The binder covers a surface of the IrrE N-terminal-like domain-containing protein from Dyadobacter that is formed by the target's N-terminal stretch, parts of several helices and their adjoining loops. It is a 65-residue minibinder with a helix and a five-stranded sheet.

Target sequence: MSILTGQTLFNQKDLNNRADLLSLANTFLSDAEQLFGPRTSGHTLVECWYHDDGPEIFYPESGGIAIRLSSDSKGDPRQIIYQLAHEVVHCISPLGGGLHANVLEEGLAVYFSVITVRKYGLSIKPKMKSYIQALSIVEPYLTKHSSFIKIVRQQEPYICKITKDLLLNLGIDICEQDAISLSEKFDRFE

Starting binder: MKLTPDEVIRAFRRELPDARLVFENPSTGLRIVESPEYRLNVFRLGSKAFMALRRRGEPDVFKVL

Predicted structure:
Amino acid sequence: MSILTGQTLFNQKDLNNRADLLSLANTFLSDAEQLFGPRTSGHTLVECWYHDDGPEIFYPESGGIAIRLSSDSKGDPRQIIYQLAHEVVHCISPLGGGLHANVLEEGLAVYFSVITVRKYGLSIKPKMKSYIQALSIVEPYLTKHSSFIKIVRQQEPYICKITKDLLLNLGIDICEQDAISLSEKFDRFE
Amino acid sequence: MKLTPDEVIRAFRRELPDARLVFENPSTGLRIVESPEYRLNVFRLGSKAFMALRRRGEPDVFKVL
Repeated sequence: MSILTGQTLFNQKDLNNRADLLSLANTFLSDAEQLFGPRTSGHTLVECWYHDDGPEIFYPESGGIAIRLSSDSKGDPRQIIYQLAHEVVHCISPLGGGLHANVLEEGLAVYFSVITVRKYGLSIKPKMKSYIQALSIVEPYLTKHSSFIKIVRQQEPYICKITKDLLLNLGIDICEQDAISLSEKFDRFE
Repeated sequence: MKLTPDEVIRAFRRELPDARLVFENPSTGLRIVESPEYRLNVFRLGSKAFMALRRRGEPDVFKVL
């Protein structure tokens, strides 16, 4: 039996237990809350599973929040970690009721995804230019001022509602152009 | 029969006697064992254990344990 070159028969079961994925999602959500502050009240993560429309957040009629991972992430632990970490950031201050993520929120989601993948000794980068740009704007400020999201969320708990003026008034050195960019509605592009 | 993370590490070190444990993260169950040519990660994700095997200059290969 060779781990390097021979055929090794491994159990093909991946994370295909719904309770297991939900437990992992709650662990990642707790980690995200340590960085970005507590989730807004009244939100319960009730489900995490694979779906053809994933990755996304879904709001079941029975209540709560569900995370959908892409169906093609099944069996790919790097993608599972990356997608799950991304979506739990959206669970902190959920976008239900027609809210849209701003550049800040998506930048935080990508940032958290990248650092969470690193906790497993793996690496990944965003591929889409819009996500790369969002990360590039927010990451230097998080590096220098690790608590700044917690601080601004004392004034505005919903990340997607954080305005340019709130960012400029934090007492950290966010330049006006970056404050404008971070507060704009996020649109995906290549 | 499935291999446990310890069994995978032992098999890896048996084939590569110069391999050394270079990092641990108990919160993820991560152990990284590295030789000049190969890097082995074992870790937990939920209730399952995984391995990632990487040969220098090539992508990771993942297996469920």

All structures and binding outcomes here are computed, not measured. Each design adds substitutions to the reference, the best binder so far.

## Design 1: S47D+K48R

Binder loop residue S47 hydrogen-bonds to target D20, and K48, in strand 4, packs against target L15. Predicted affinity decreases. D47 puts a negative charge beside D20, while R48 finds no lasting contact. Repulsion is a likely cost, though either substitution could contribute.

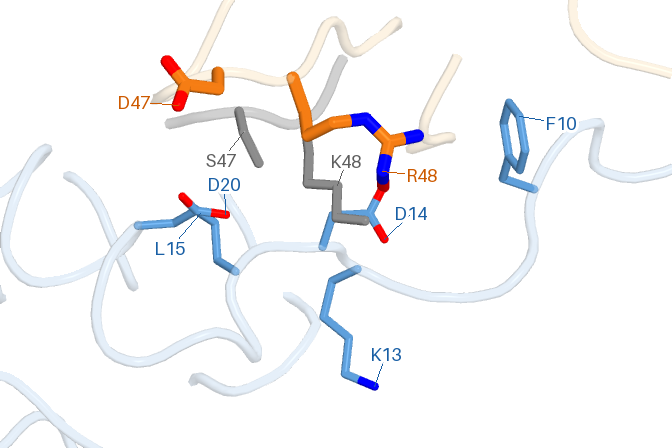
S47D+K48R near target L15 and D20, with old side chains gray, new ones orange and target residues blue. In every panel, a dashed line is a polar contact in that particular model; only those that persist from model to model count as bonds in the text.

## Design 2: F12V

F12, in the binder's helix, rests on target I3 and L4. The substitution is disfavored by the calculation. Valine keeps I3 but loses L4, probably because it is too short to span both hydrophobic side chains.

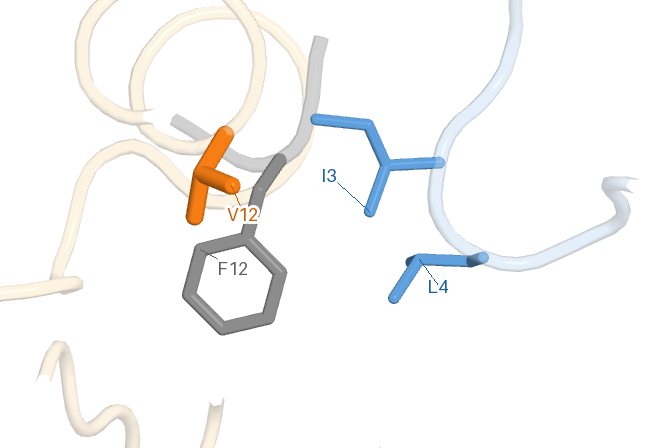
F12V beside target I3 and L4.

## Design 3: T28Y

Binder loop residue T28 lies against target K119 and Y120 and hydrogen-bonds to the K119 backbone. The variant is inferior by the score. Tyrosine touches both residues but loses the hydrogen bond, and its ring may be too bulky here.

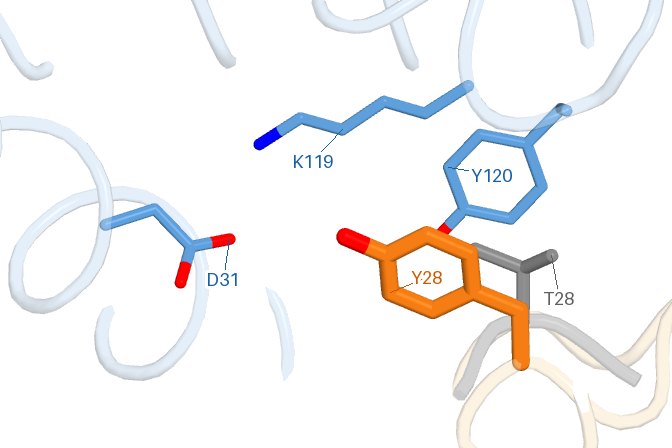
T28Y with target D31, K119 and Y120.

## Design 4: V64E

V64, in binder strand 5, only grazes target D14. The change is computed to be unfavorable. Glutamate also grazes D14, and binder M51 loses target I3. Bringing two acids together may be the problem.

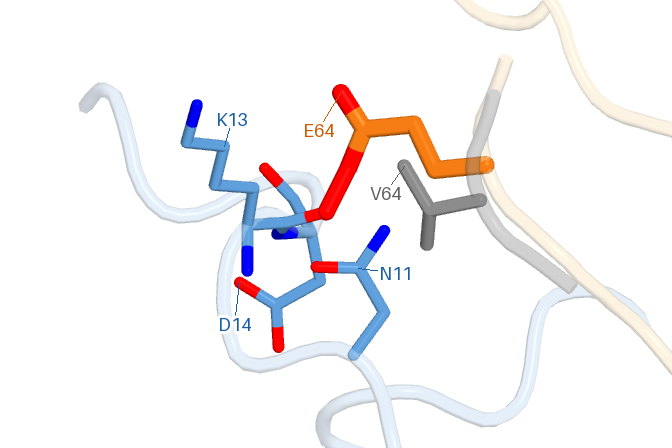
V64E near target N11, K13 and D14.

## Design 5: A11E+T28I

A11, in the binder's helix, makes marginal contact with target I3, while T28 holds target K119 and Y120. Predicted affinity increases greatly, and this design becomes the reference.

E11 now packs on I3, although binder M51 loses that contact. I28 gives up the hydrogen bond but stays against K119 and Y120, where a compact hydrophobic group may suit the lysine's aliphatic stem and the tyrosine ring. Neither substitution can be credited alone.

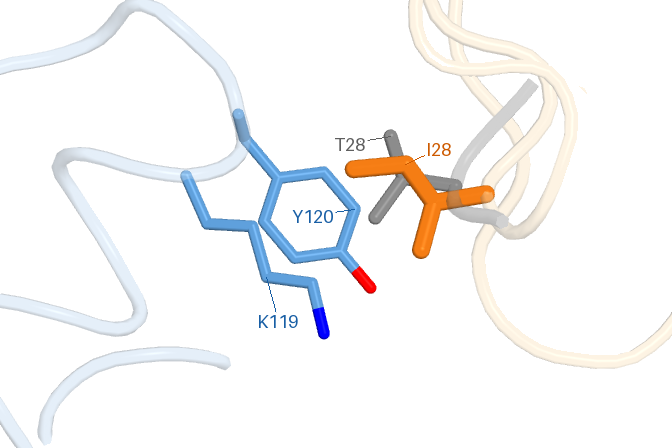
T28I beside target K119 and Y120.

## Design 6: E37D

Binder loop residue E37 has no persistent target contact. The calculation is essentially indifferent to the change, and the reference stays. Aspartate keeps the charge and is equally uninvolved with the target.

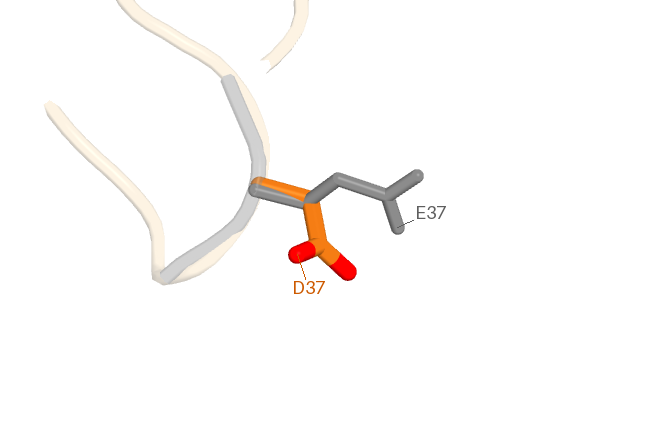
E37D, with no target residue close enough to draw.

## Design 7: E15P+F62M

Binder helix residue E15 hydrogen-bonds to target S2 and the I3 backbone, and packs on S2 and L4. F62, in strand 5, contacts target P77, R78 and L122. The pair is strongly disfavored, and no reliable binding pose emerges. Proline may distort the helix and cannot supply glutamate's side-chain hydrogen bonds, while methionine lacks a flat ring. Either could be responsible.

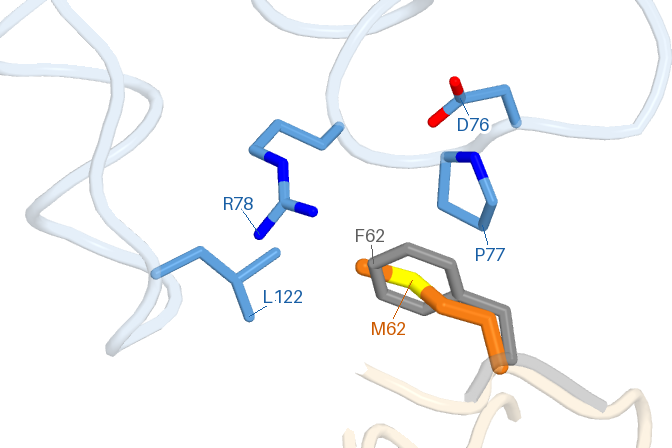
F62M laid onto the reference pose, with target D76, P77, R78 and L122.

## Design 8: E15D+L30M

Binder E15 engages target S2, I3 and L4, and L30, in strand 2, rests on target Y120. The result is inferior by the score. Both replacements keep these contacts, although binder E11 loses target I3. The contacts offer little explanation; a shorter acid or a more flexible hydrophobe may fit less well.

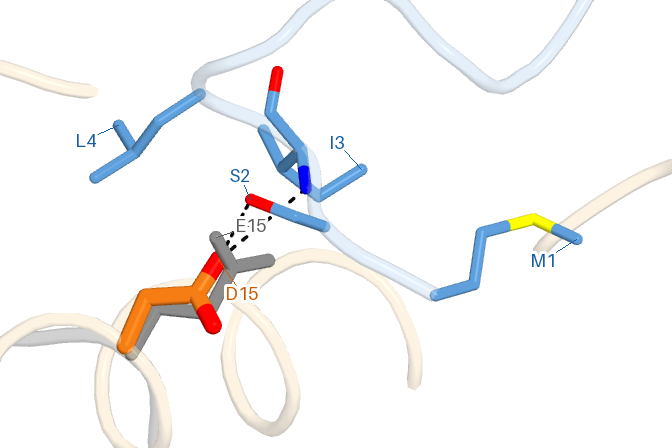
E15D beside target M1, S2, I3 and L4.

## Design 9: S35A+F50W

S35, in binder strand 2, makes no lasting target contact, while F50, in strand 4, packs on target P77. The calculation favors the pair, and both substitutions are carried forward.

A35 remains uninvolved, but W50 reaches target G75 as well as P77. Binder F12 gains contact with target I3 as E11 loses it, and a backbone hydrogen bond between binder S47 and target D20 disappears. The broader ring plausibly covers more surface, though its effect is not isolated.

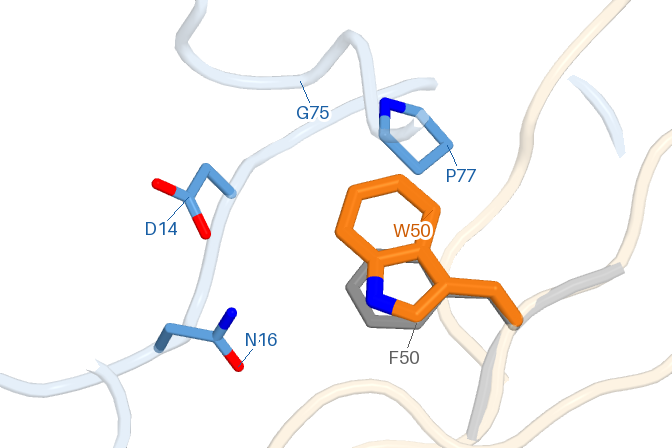
F50W with target D14, N16, G75 and P77.

## Design 10: L45F+S47D

L45, in binder strand 3, sits among target L24, P77, I81 and Y120, and S47 hydrogen-bonds to target D20. Predicted affinity decreases sharply. F45 adds contacts with target L15 and I80, but D47 again sets its charge against D20. Repulsion, crowding by the ring, or both may outweigh the added packing.

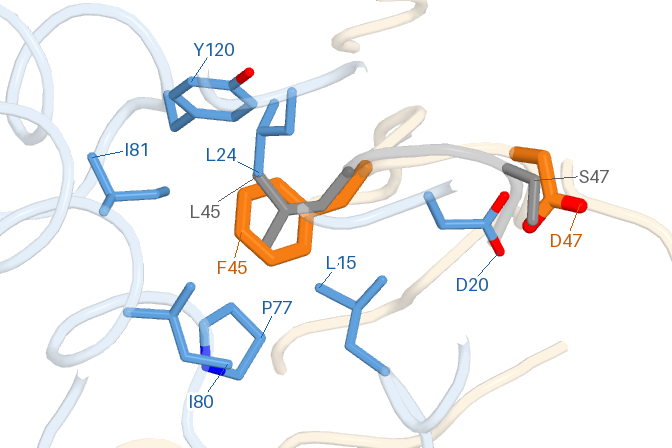
L45F+S47D with target L15, D20, L24, P77, I80, I81 and Y120.

## Design 11: I28F+D60Y

Binder I28 lies on target K119 and Y120, and loop residue D60 forms a salt bridge with target R78. This design is far inferior by the score. F28 keeps the same partners, while Y60 trades the salt bridge for packing on target L122. Losing the charge pair is a likely cost, and a ring at 28 may again fit poorly.

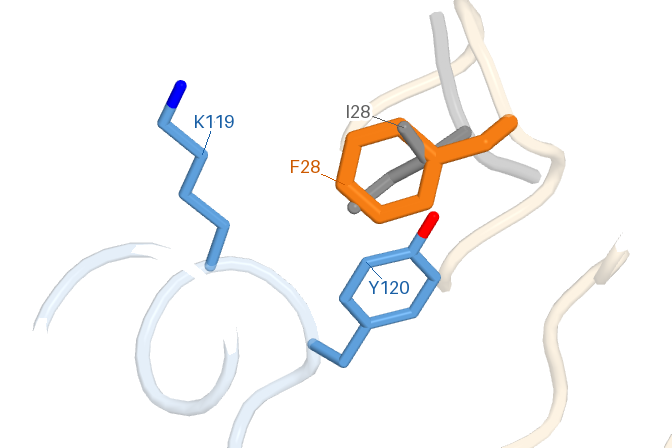
I28F beside target K119 and Y120.

## Design 12: I28Q+W50N

Binder I28 covers target K119 and Y120, and W50 covers target G75 and P77. The combination is computed to be highly unfavorable, and the binder cannot be placed with confidence. Polar amides replace hydrophobic groups at both sites, probably weakening the packing, but their effects cannot be separated.

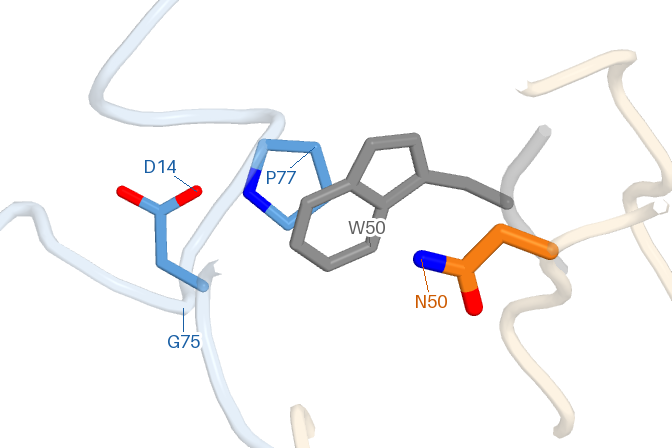
W50N laid onto the reference pose, with target D14, G75 and P77.

## Design 13: L30I+F62L

Binder L30 touches target Y120, and F62 meets target P77, R78 and L122. Predicted affinity decreases steeply, and the pose is again uncertain. Both replacements are hydrophobic, so shape is the likelier issue: branching moves closer to the backbone at 30, and the ring disappears at 62.

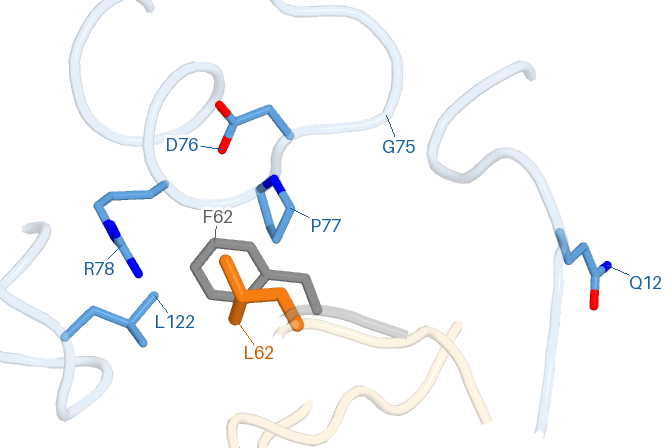
F62L with target G75, D76, P77, R78 and L122.

## Design 14: K63Q

K63, in binder strand 5, packs against target L9 and N11. The variant is superior by the score and becomes the reference. Glutamine keeps only L9, while binder K2 gains a salt bridge with target D14. The benefit may therefore be indirect, arising from a small adjustment of the interface.

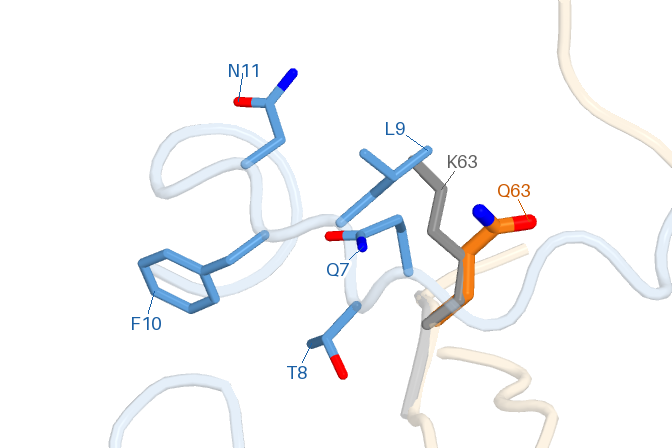
K63Q alongside target Q7, T8, L9, F10 and N11.

## Design 15: E15K+V61A

Binder E15 holds target S2, I3 and L4, while V61, in strand 5, lies along target G6, Q7 and T8. The calculation heavily disfavors the pair. K15 only brushes L4, A61 scarcely reaches target L9, and the salt bridge from binder K2 is lost. Lysine's side chain cannot accept hydrogen bonds and alanine offers little surface, so both changes probably loosen the hold on the target's N-terminal stretch.

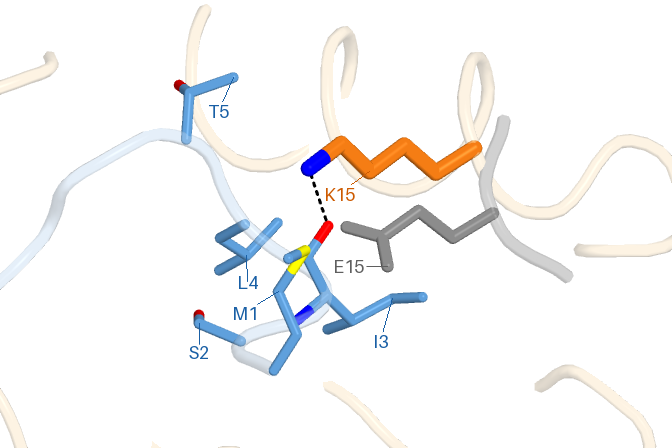
E15K near target M1, S2, I3, L4 and T5.

## Design 16: F62I

Binder F62 spans target P77, R78 and L122. Changing it alone is computed to be very unfavorable. Isoleucine retains only P77, and binder K2 loses its salt bridge. A short, branched side chain apparently cannot fill the ring's place.

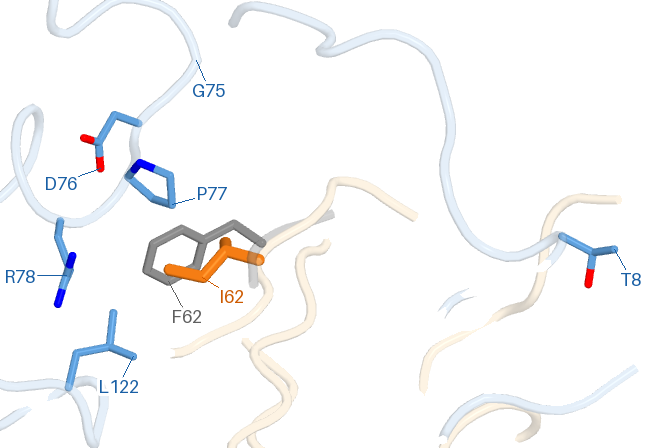
F62I with target T8, G75, D76, P77, R78 and L122.

## Design 17: F62L

Leucine now replaces binder F62, against target P77, R78 and L122, without the accompanying L30I. Predicted affinity decreases greatly. L62 keeps P77 and L122 but misses R78, and binder R39 loses its hydrogen bond to the target G121 backbone.

Both single substitutions at 62 lose R78, suggesting that a flat aromatic face suits the arginine. F62L alone could account for much of the decline in design 13.

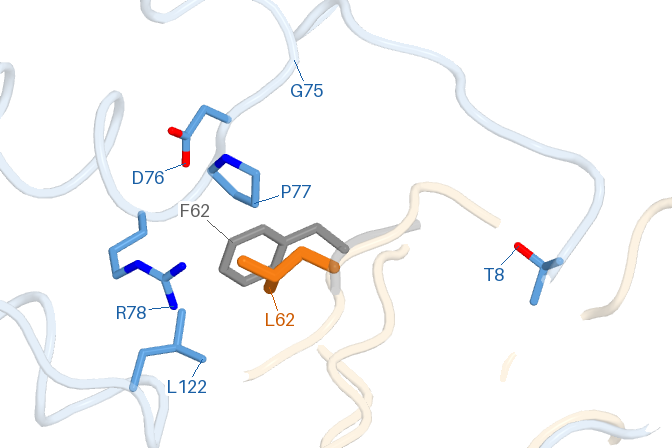
F62L with target T8, G75, D76, P77, R78 and L122.

## Design 18: K2E+R39I

Binder loop residue K2 pairs with target D14, and R39, in strand 3, hydrogen-bonds to the target G121 backbone. The design is inferior by the score. E2 finds a new salt bridge with target K13, but I39 has no stable contact and binder K48 loses D14. The replacement charge pair seemingly does not offset these losses.

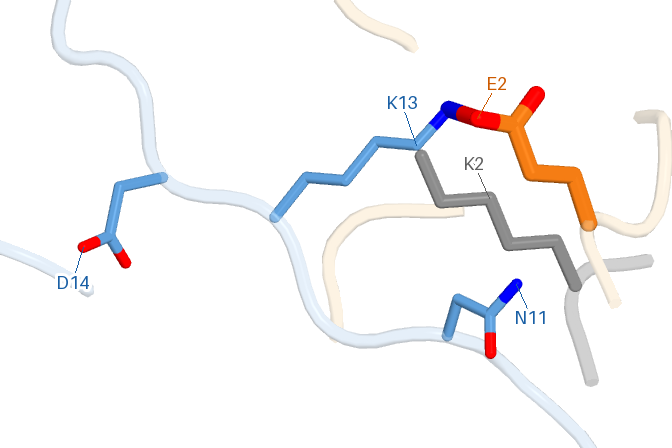
K2E near target N11, K13 and D14.

## The resulting binder

Design 14 is the best overall, carrying A11E+T28I+S35A+F50W+K63Q. It is far superior to the start by the score, and its interface is predicted with confidence.

Final sequence: MKLTPDEVIREFRRELPDARLVFENPSIGLRIVEAPEYRLNVFRLGSKAWMALRRRGEPDVFQVL

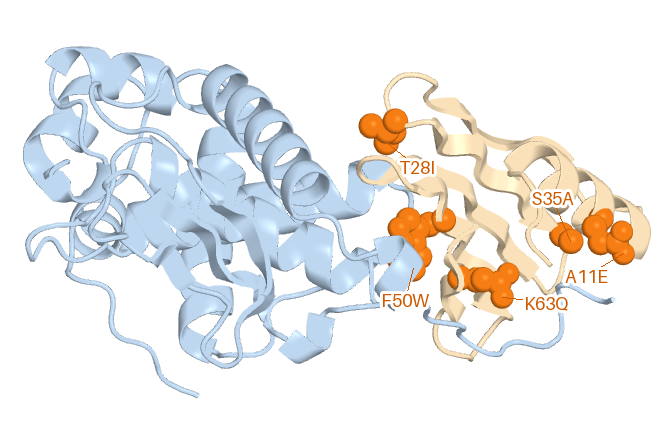
The final complex, with the target pale blue, the binder pale orange and side chains that differ from the start as orange spheres.

The predictions favor aromatic side chains at binder positions 12, 50 and 62: phenylalanine across target I3 and L4, tryptophan over target G75 and P77, and phenylalanine against target P77, R78 and L122. The evidence is clearest at 62, where leucine and isoleucine are both poor substitutes. The favored designs also keep aliphatic residues at binder 28, 30 and 45, around target Y120, and valine at 61 along the N-terminal stretch.

Around this packing, the calculation prefers polar partners matched to the target: binder E15 for target S2 and the I3 backbone, S47 for target D20, D60 for target R78, R39 for the target G121 backbone and K2 for target D14. These preferences are less certain because they come from paired substitutions. Neutral glutamine is favored over lysine at binder 63.

The changes to avoid, as predicted, are acids at binder 47 or 64 facing the target's aspartates, smaller side chains in place of the aromatic rings, and probably rings at 28 or 45, where added bulk comes with lower predicted affinity.